Client: My target is a 4Fe-4S ferredoxin-type domain-containing protein from Marinilabiliales: MKKQKELKLNPFQLNVLLNEEEKQDFQFLLENGVYCNNCKAVCPKGVVDYTASLDDLNDIRIEGHCAACGHKVVRIMELGEDRSFFEKVMEFRQSIQN

My starting nanobody, numbered sequentially along the chain, is: QVQLQESGGGLVQPGGSLRLSCAASGLPVSRFNMGWFRQAPGKEREFVAMIRRADDSTDYADSVKGRFTISRDNGKNTVYLQMDSLKPEDTAVYYCAAGLKKEIREVSESDFISWGQGTQVTVSS

Predicted complex (target, then binder):
């Protein structure tokens, strides 16, 4: 698989790119699936002030802050191997060229 | 808060049976890949069984195929591991795990984001 350029997503682009199931998974990860090295636990109060990007494998990288302690946190949502998501991502990447 | 609570472990004679339960709160088991792992003393934790979120397809470690069965009851939000024909080498702490990864070819611990505390199974005469 050819590696892709990393692409930051604004909230509208993220909302369009994810289907309803993937949006629910995304919210679950924000609340329960991001480890904080400072708290030594999954972020006790979730993640705030987050941004999302497509990485070179077409996974979603979530970067934000632990709501409890403010420490920077990162989580990868592994969607790039899902065929349905991959096809939508490639259409999206194509639409923003030129 | 997400919690996975295992139960049903204990001491059993070789050839016996046990059913492990994993009660979940904070996540619906119907929407997650659910799995069982085990760790014997002095060994690395190893995969035992998984039931996939998308289609309820199952995978088993070769060492337990034909003897163990994973299932889930969505109404009780609980996952089960039925263990039959138990052997001394099945002695371990058994962990329940939950994950969201859509495509799993080779099961890895990194595919799972929530873990239980474990329940001890001891198979001894």
């Amino acid at each position: 698989m050819k590696k892709q350029k990393e692409l930051k997503l604004n909230p509208f682009q993220l909302n369009v790119l994810l289907n309803e199931e993937e949006k629910q998974d995304f919210q679950f990860l924000l609340e329960n699936g991001v480890y904080c090295n400072n708290c030594k636990a999954v972020c006790p109060k979730g993640v705030v002030d987050y941004t999302a990007s497509l990485d070179d494998l077409n996974d979603i990288r979530i970067e934000g802050h632990c709501a409890a302690c403010g420490h920077k946190v990162v989580r990868i949502m592994e969607l790039g191997e899902d065929r349905s998501f991959f096809e939508k991502v490639m259409e999206f990447r194509q639409s923003i060229q030129n | 808060q997400v919690q996975l609570q295992e139960s049903g472990g204990g001491l059993v004679q070789p050839g016996g049976s046990l059913r492990l339960s994993c009660a979940a709160s904070g996540l619906p088991v119907s929407r997650f890949n659910m799995g069982w792992f085990r760790q014997a003393p002095g060994k690395e934790r190893e995969f035992v069984a998984m039931i996939r979120r998308a289609d309820d397809s199952t995978d088993y470690a070769d060492s337990v195929k034909g003897r163990f069965t994973i299932s889930r009851d969505n109404g009780k939000n609980t996952v089960y591991l039925q263990m039959d024909s138990l052997k001394p080498e099945d002695t371990a702490v058994y962990y329940c795990a939950a994950g969201l990864k859509k495509e799993i070819r080779e099961v890895s611990e990194s595919d799972f984001i929530s873990w239980g505390q474990g329940t001890q199974v001891t198979v001894s005469s």

How does it sit?

Consultant: Every structure and binding outcome here is a prediction, with no measurement behind it. The nanobody's Val2, Leu27, Phe32, Leu100 and Ile113 gather around the target's helical Phe28. Its Arg31, Arg53 and Lys102 form salt bridges with that helix's acids, while CDR3 also reaches the target's loop from Glu78 to Asp82.

Client: R31D replaces a CDR1 arginine paired with the target's Asp25. Does this mutant at least match the working design?

Consultant: No, it is predicted to fall far short, and no reliable pose emerges. Aspartate probably turns attraction into repulsion.

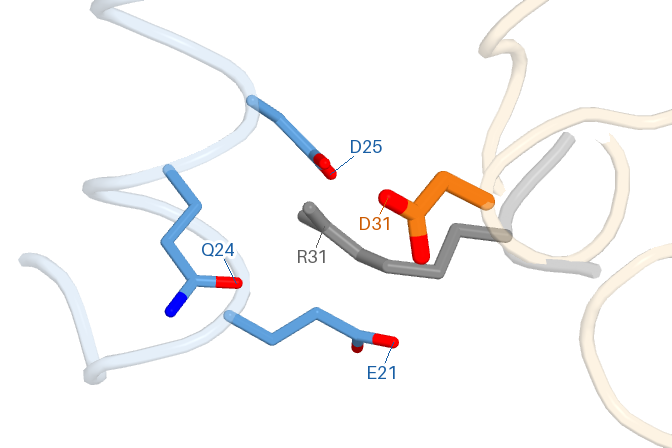
R31D overlaid on the earlier pose near Glu21, Gln24 and Asp25, with the old side chain gray, the new orange and target residues blue. Throughout, dashed lines are the polar contacts of just the one model drawn; some don't hold up in repeat predictions, and the text doesn't count them.

Client: Ile113 in CDR3 rests against the target's Phe28. What does I113L do to the interaction?

Consultant: Nothing notable in the prediction. Leucine only grazes the target's Phe28, Leu29 and Arg75, but similar size and greasiness apparently suffice. The working design stays.

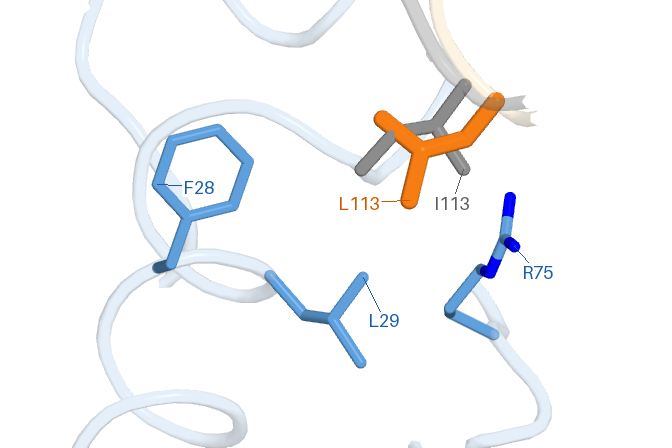
I113L beside the target's Phe28, Leu29 and Arg75.

Client: Take N33S, E103H and I113V together. Asn33 has no steady contact, Glu103 sits near the target's like-charged Asp82, and Ile113 meets Phe28. How would you characterise the effect?

Consultant: Unfavourable: modelled binding suffers. Ser33 stays unengaged, His103 brushes the target's Glu81 and Asp82, and Val113 meets Phe28 and Gly33. The binder's Arg105 gains a bridge to Glu81, but Lys102 loses Glu22 and Leu79, and Val2 loses Asn32. Those losses may outweigh the gain.

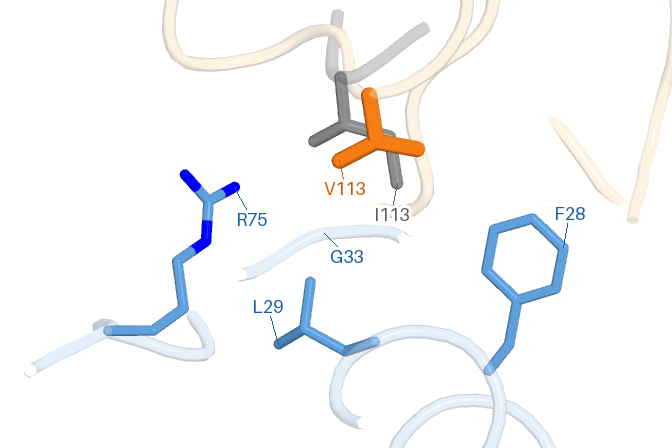
I113V with the target's Phe28, Leu29, Gly33 and Arg75.

Client: Lys102 bridges to the target's Glu22 and lies against Leu79 and Asp82. I claim K102L binds better. Agree?

Consultant: Disagree; it is predicted to bind far worse, with no dependable placement. Leucine likely leaves those acids without a partner.

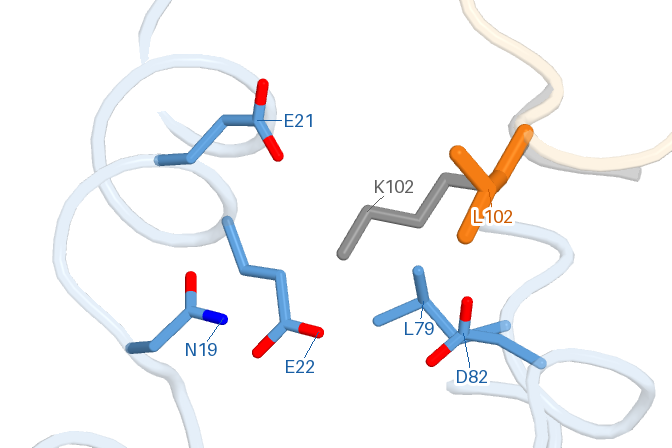
K102L overlaid on the earlier pose near the target's Glu22, Leu79 and Asp82.

Client: Leu100 in CDR3 contacts the target's Asp25, Phe28 and Leu29. Does L100I, with K102R at the Glu22 bridge and I113T beside Phe28, leave binding unchanged?

Consultant: No, predicted binding drops sharply and the pose is uncertain. Charge is conserved, so altered shape or threonine's polarity may be responsible.

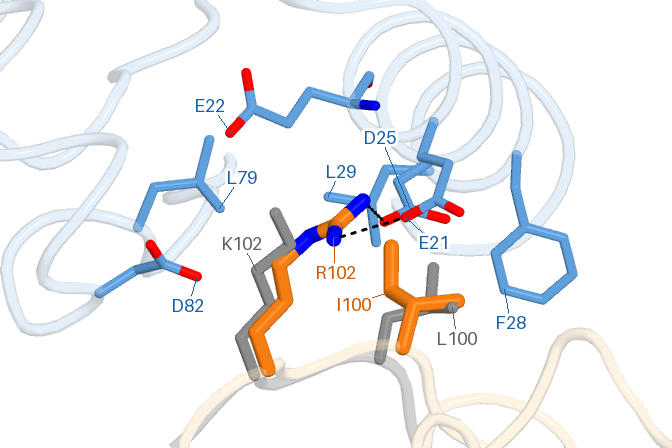
K102R and L100I near the target's Glu22, Asp25 and Phe28.

Client: Arg53 in CDR2 pairs with the target's Glu21 and Asp25. Is binding preserved, improved or reduced by R53Y?

Consultant: Greatly reduced in the model, with no trustworthy pose. Tyrosine can hydrogen-bond, but presumably cannot replace a positive charge between two acids.

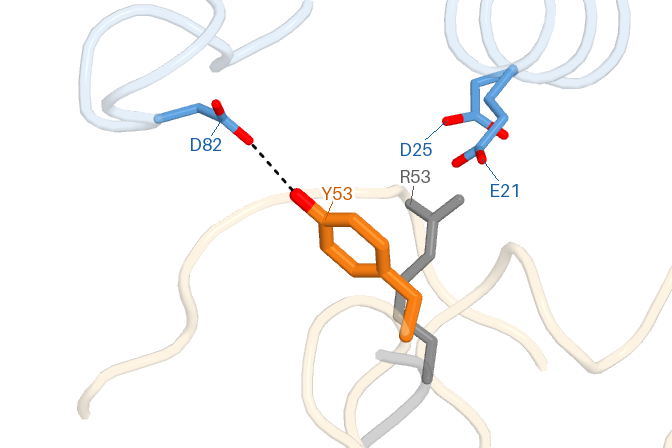
R53Y near the target's Glu21, Asp25 and Asp82.

Client: R31I puts a hydrophobe in place of the arginine facing the target's Asp25. Is it at least as good as the working design?

Consultant: No, it is expected to be far weaker, and its placement is unresolved. Since a neutral residue also fares badly, losing arginine itself seems costly.

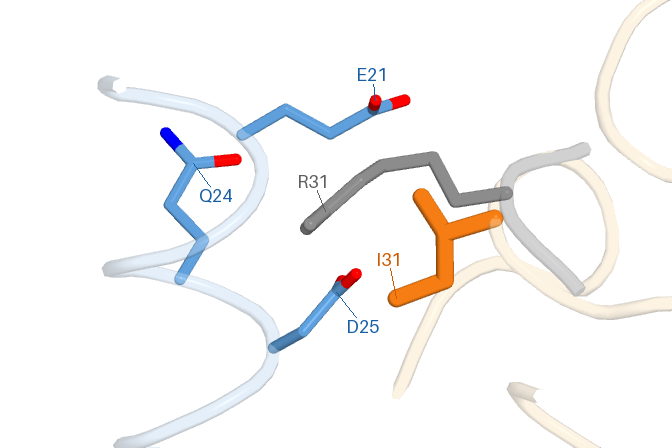
R31I overlaid on the earlier pose near the target's Glu21, Gln24 and Asp25.

Client: What do L27E, R31F and L100F do? Both leucines touch the target's Phe28, and Arg31 holds Asp25.

Consultant: They greatly loosen the predicted interaction, leaving no credible pose. Losing Arg31 could suffice, obscuring what the other changes contribute.

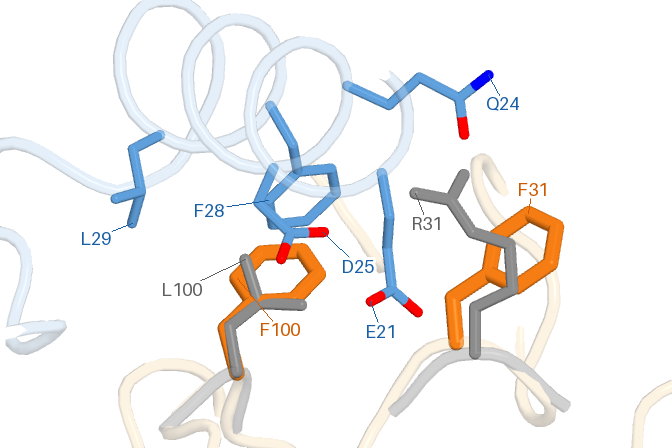
L100F and R31F overlaid on the earlier pose near the target's Asp25 and Phe28.

Client: Phe32 in CDR1 leans on the target's Phe28. Characterise F32L.

Consultant: Strongly unfavourable by prediction, without a settled pose. Leucine is hydrophobic too, so the ring's size and flat face probably matter.

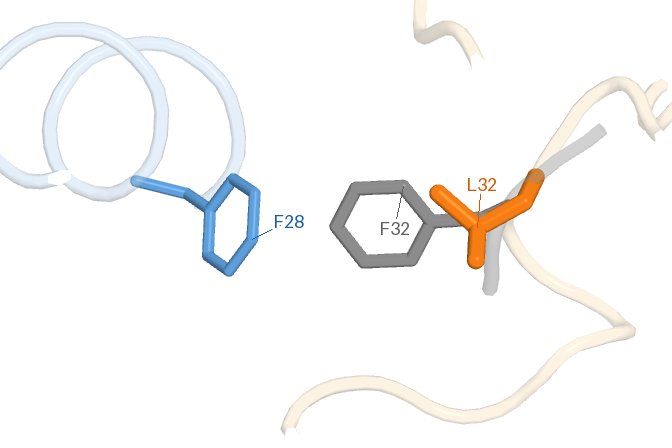
F32L beside the target's Phe28.

Client: D56G changes a CDR2 residue without steady contact, alongside E103Y near the target's Asp82 and I113V beside Phe28. I claim this mutant is better.

Consultant: I disagree; computed binding is worse. Gly56 remains unengaged, Tyr103 meets the target's Glu81, and Val113 meets Phe28 and Gly33. The binder's Val2 again loses Asn32. Both mutants carrying I113V suffer, making it a suspect, though it is never isolated.

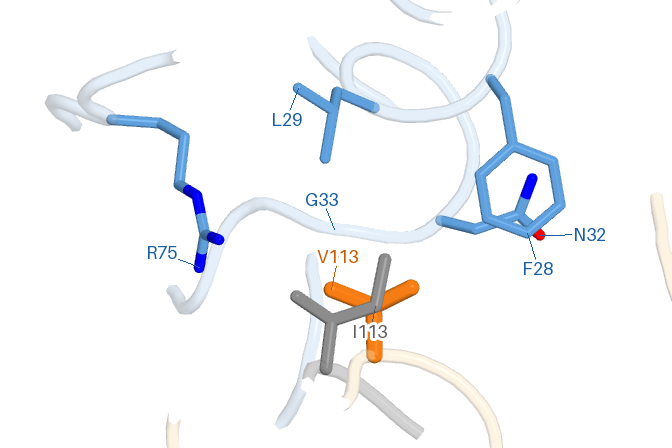
I113V with the target's Phe28, Asn32 and Gly33.

Client: Does E103M alone, replacing the acid near the target's Asp82, leave binding unchanged?

Consultant: No, predicted binding goes up. Met103 lies against the target's Glu81, which also gains a bridge from the binder's Arg105. Relieving repulsion probably helps. This becomes the working design.

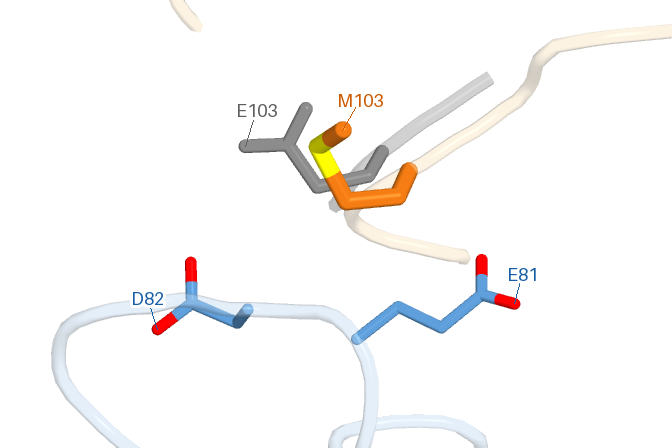
E103M beside the target's Glu81 and Asp82.

Client: Now R53Y, L100H and K101R. Arg53 holds the target's Glu21 and Asp25, Leu100 touches its helix, and Lys101 bridges to Glu78. Preserved, improved or reduced?

Consultant: Heavily reduced, the prediction says, with no reliable pose. R53Y is already damaging alone, so this says little about its companions.

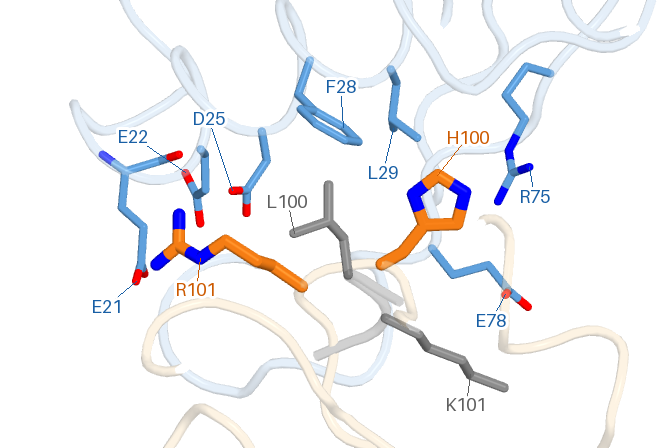
L100H and K101R overlaid on the earlier pose near the target's Asp25, Phe28 and Glu78.

Client: Met34 has no steady contact, Lys101 pairs with the target's Glu78, and Met103 touches Glu81. Does M34F with K101P and M103H match the working design?

Consultant: No, it falls far below in the model, with its placement in doubt. Proline removes a charge and constrains CDR3, while phenylalanine might disturb the nanobody's core.

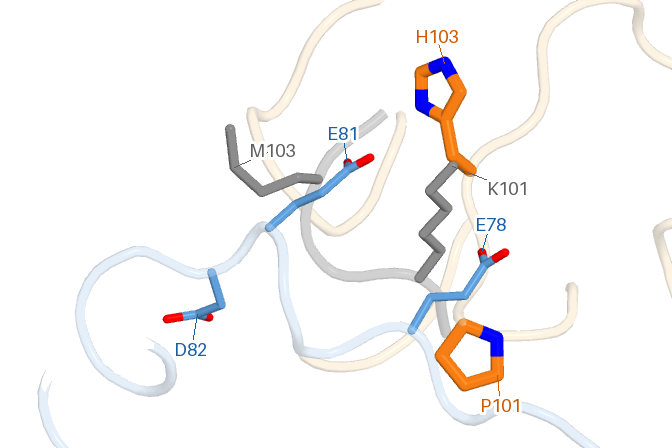
K101P and M103H near the target's Glu78, Glu81 and Asp82.

Client: What do L27W, F32M and I113F do? All three old residues touch the target's Phe28, Leu27 only lightly.

Consultant: They loosen predicted binding severely, and no convincing pose remains. Added bulk may crowd Phe28, and position 32 again loses its ring.

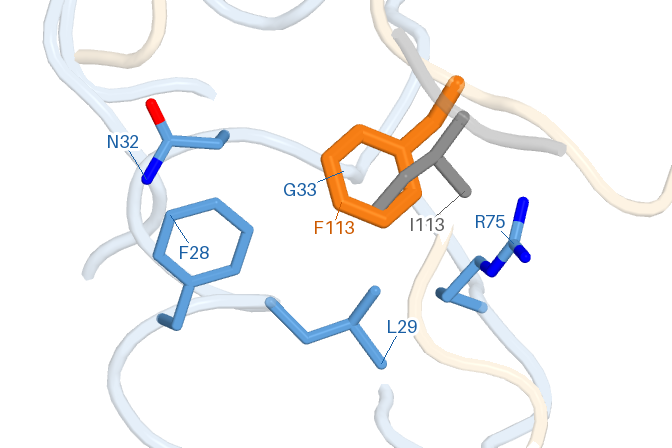
I113F near the target's Phe28, Leu29 and Asn32.

Client: Characterise L100Y, replacing the leucine against the target's Asp25, Phe28 and Leu29.

Consultant: Very unfavourable: expected binding suffers and the pose is unresolved. Tyrosine may be too large for that spot in this arrangement.

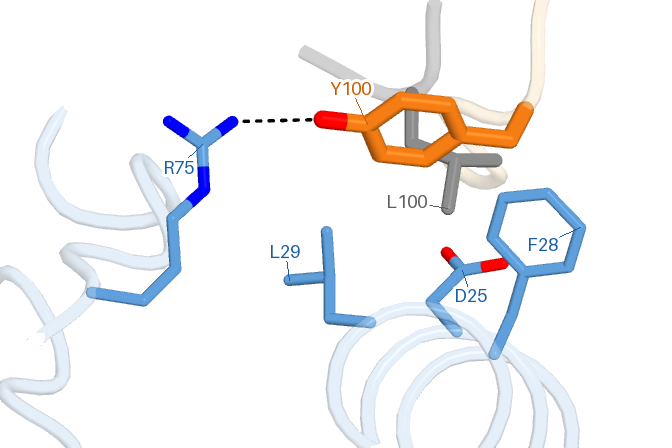
L100Y near the target's Asp25, Phe28, Leu29 and Arg75.

Client: Ser114 in CDR3 has no steady target contact. I claim S114V binds better.

Consultant: Agreed, as a prediction. Val114 reaches the target's Phe28, plausibly extending the hydrophobic cover over that ring. The working design now carries E103M and S114V.

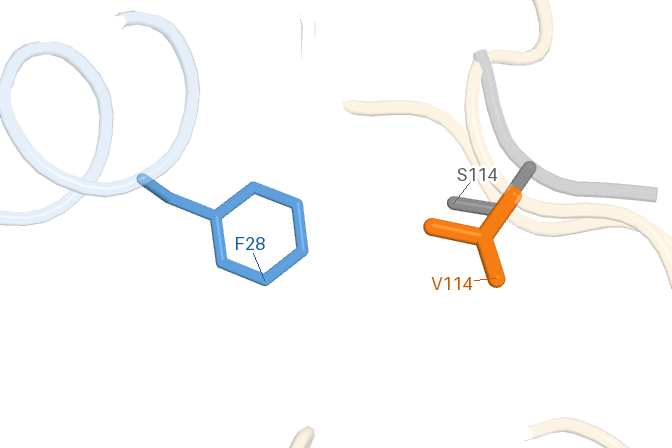
S114V beside the target's Phe28.

Client: Phe32 and Leu100 flank the target's Phe28, and Lys101 pairs with Glu78. Do F32W, L100V and K101R leave binding unchanged?

Consultant: No, computed binding falls steeply, with no dependable pose. Enlarging one residue and shrinking another may spoil the fit around Phe28.

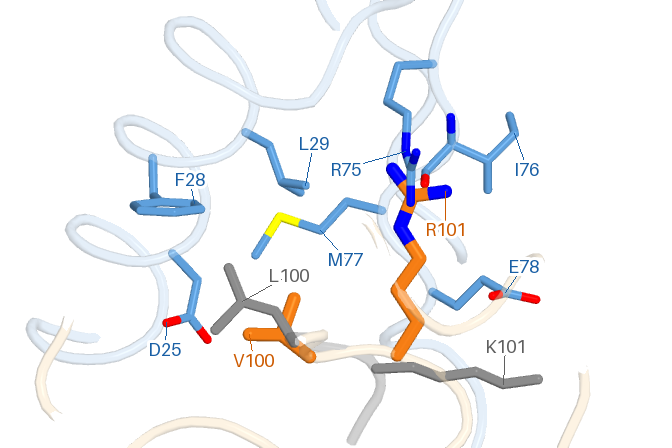
L100V and K101R overlaid on the earlier pose near the target's Phe28, Leu29 and Glu78.

Client: Leu27 and Phe32 contact the target's Phe28, and Arg105 bridges to Glu81. Is binding preserved, improved or reduced by L27I, F32T and R105N?

Consultant: Much reduced in the prediction, and the pose is uncertain. Both an aromatic contact and a charged partner go, and either could matter.

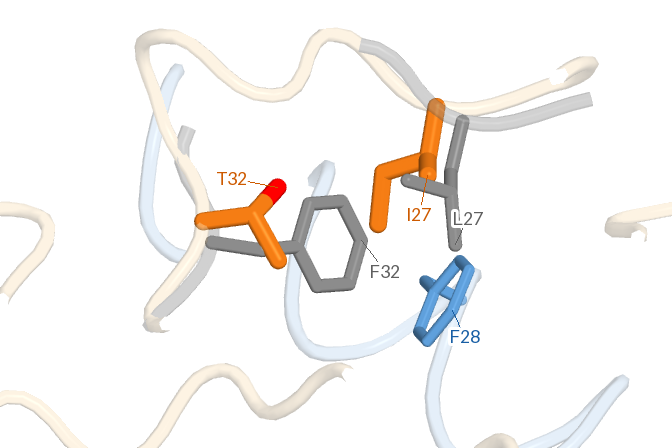
L27I and F32T beside the target's Phe28.

Client: Pro28 in CDR1 has no steady contact, Leu100 touches the target's Asp25, Phe28 and Leu29, and Met103 meets Glu81. Does P28I with L100Y and M103R at least match the working design?

Consultant: Yes, it is predicted to surpass it, and all three changes carry forward. The pose shifts. Tyr100 hydrogen-bonds to the target's Asp25 and contacts Leu29, Met77 and Leu79. Arg103 bridges to Asp59, Glu78 and Glu81, touches Leu57 and makes a backbone hydrogen bond with Glu78. Ile28 just skims Gln24.

The binder's Arg53 gains the Glu78 backbone and Asp82, while Arg31 trades its Gln24 contacts and a backbone hydrogen bond for packing against Glu21. Since L100Y fares badly alone in an earlier design, the shift may be what accommodates it, but no single change can take the credit.

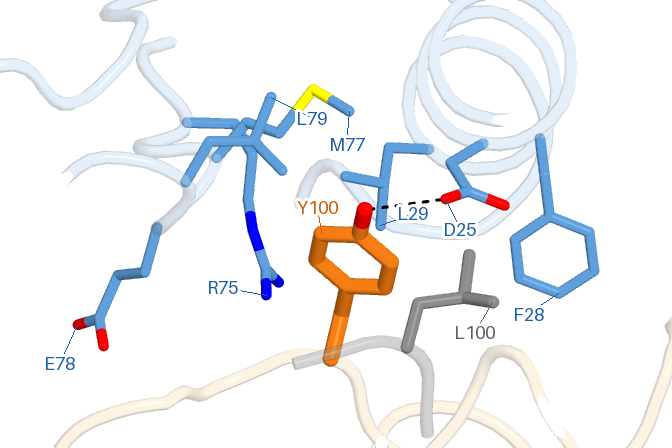
L100Y with the target's Asp25, Leu29, Met77 and Leu79.

Client: Which design is best overall?

Consultant: That one, with P28I, L100Y, E103R and S114V relative to the start. It is predicted to bind far better than the original, with a confidently modelled interface: QVQLQESGGGLVQPGGSLRLSCAASGLIVSRFNMGWFRQAPGKEREFVAMIRRADDSTDYADSVKGRFTISRDNGKNTVYLQMDSLKPEDTAVYYCAAGYKKRIREVSESDFIVWGQGTQVTVSS

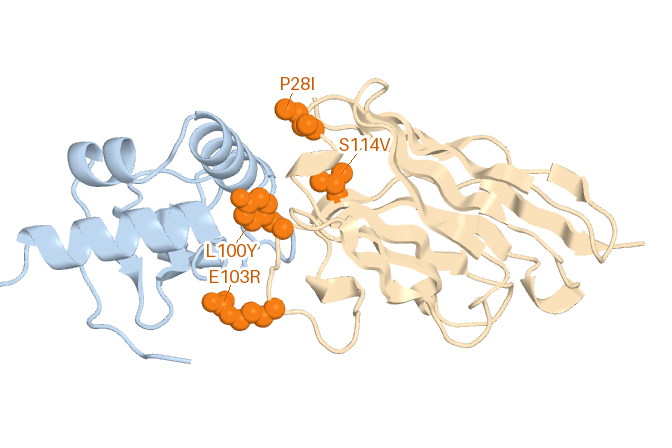
The final complex, target pale blue and binder pale orange, with side chains differing from the start as orange spheres.

Client: What does this target want from a binder?

Consultant: The predictions favor hydrophobic cover for its Phe28, supplied by the binder's Val2, Leu27, Phe32 and Val114, with phenylalanine preferred at 32. They also favor positive charge against its acids: Arg31 for Glu21 and Asp25, Arg53 and Lys102 for Asp82, and Arg103 for Asp59, Glu78 and Glu81, with Lys101 lying along Glu78. Position 100 suits leucine in the original pose and tyrosine in the shifted one.

They argue against an acid at 103, removing the positive charge at 31, 53 or 102, and replacing Phe32. A bulky residue at 100 should be judged together with the changes around it.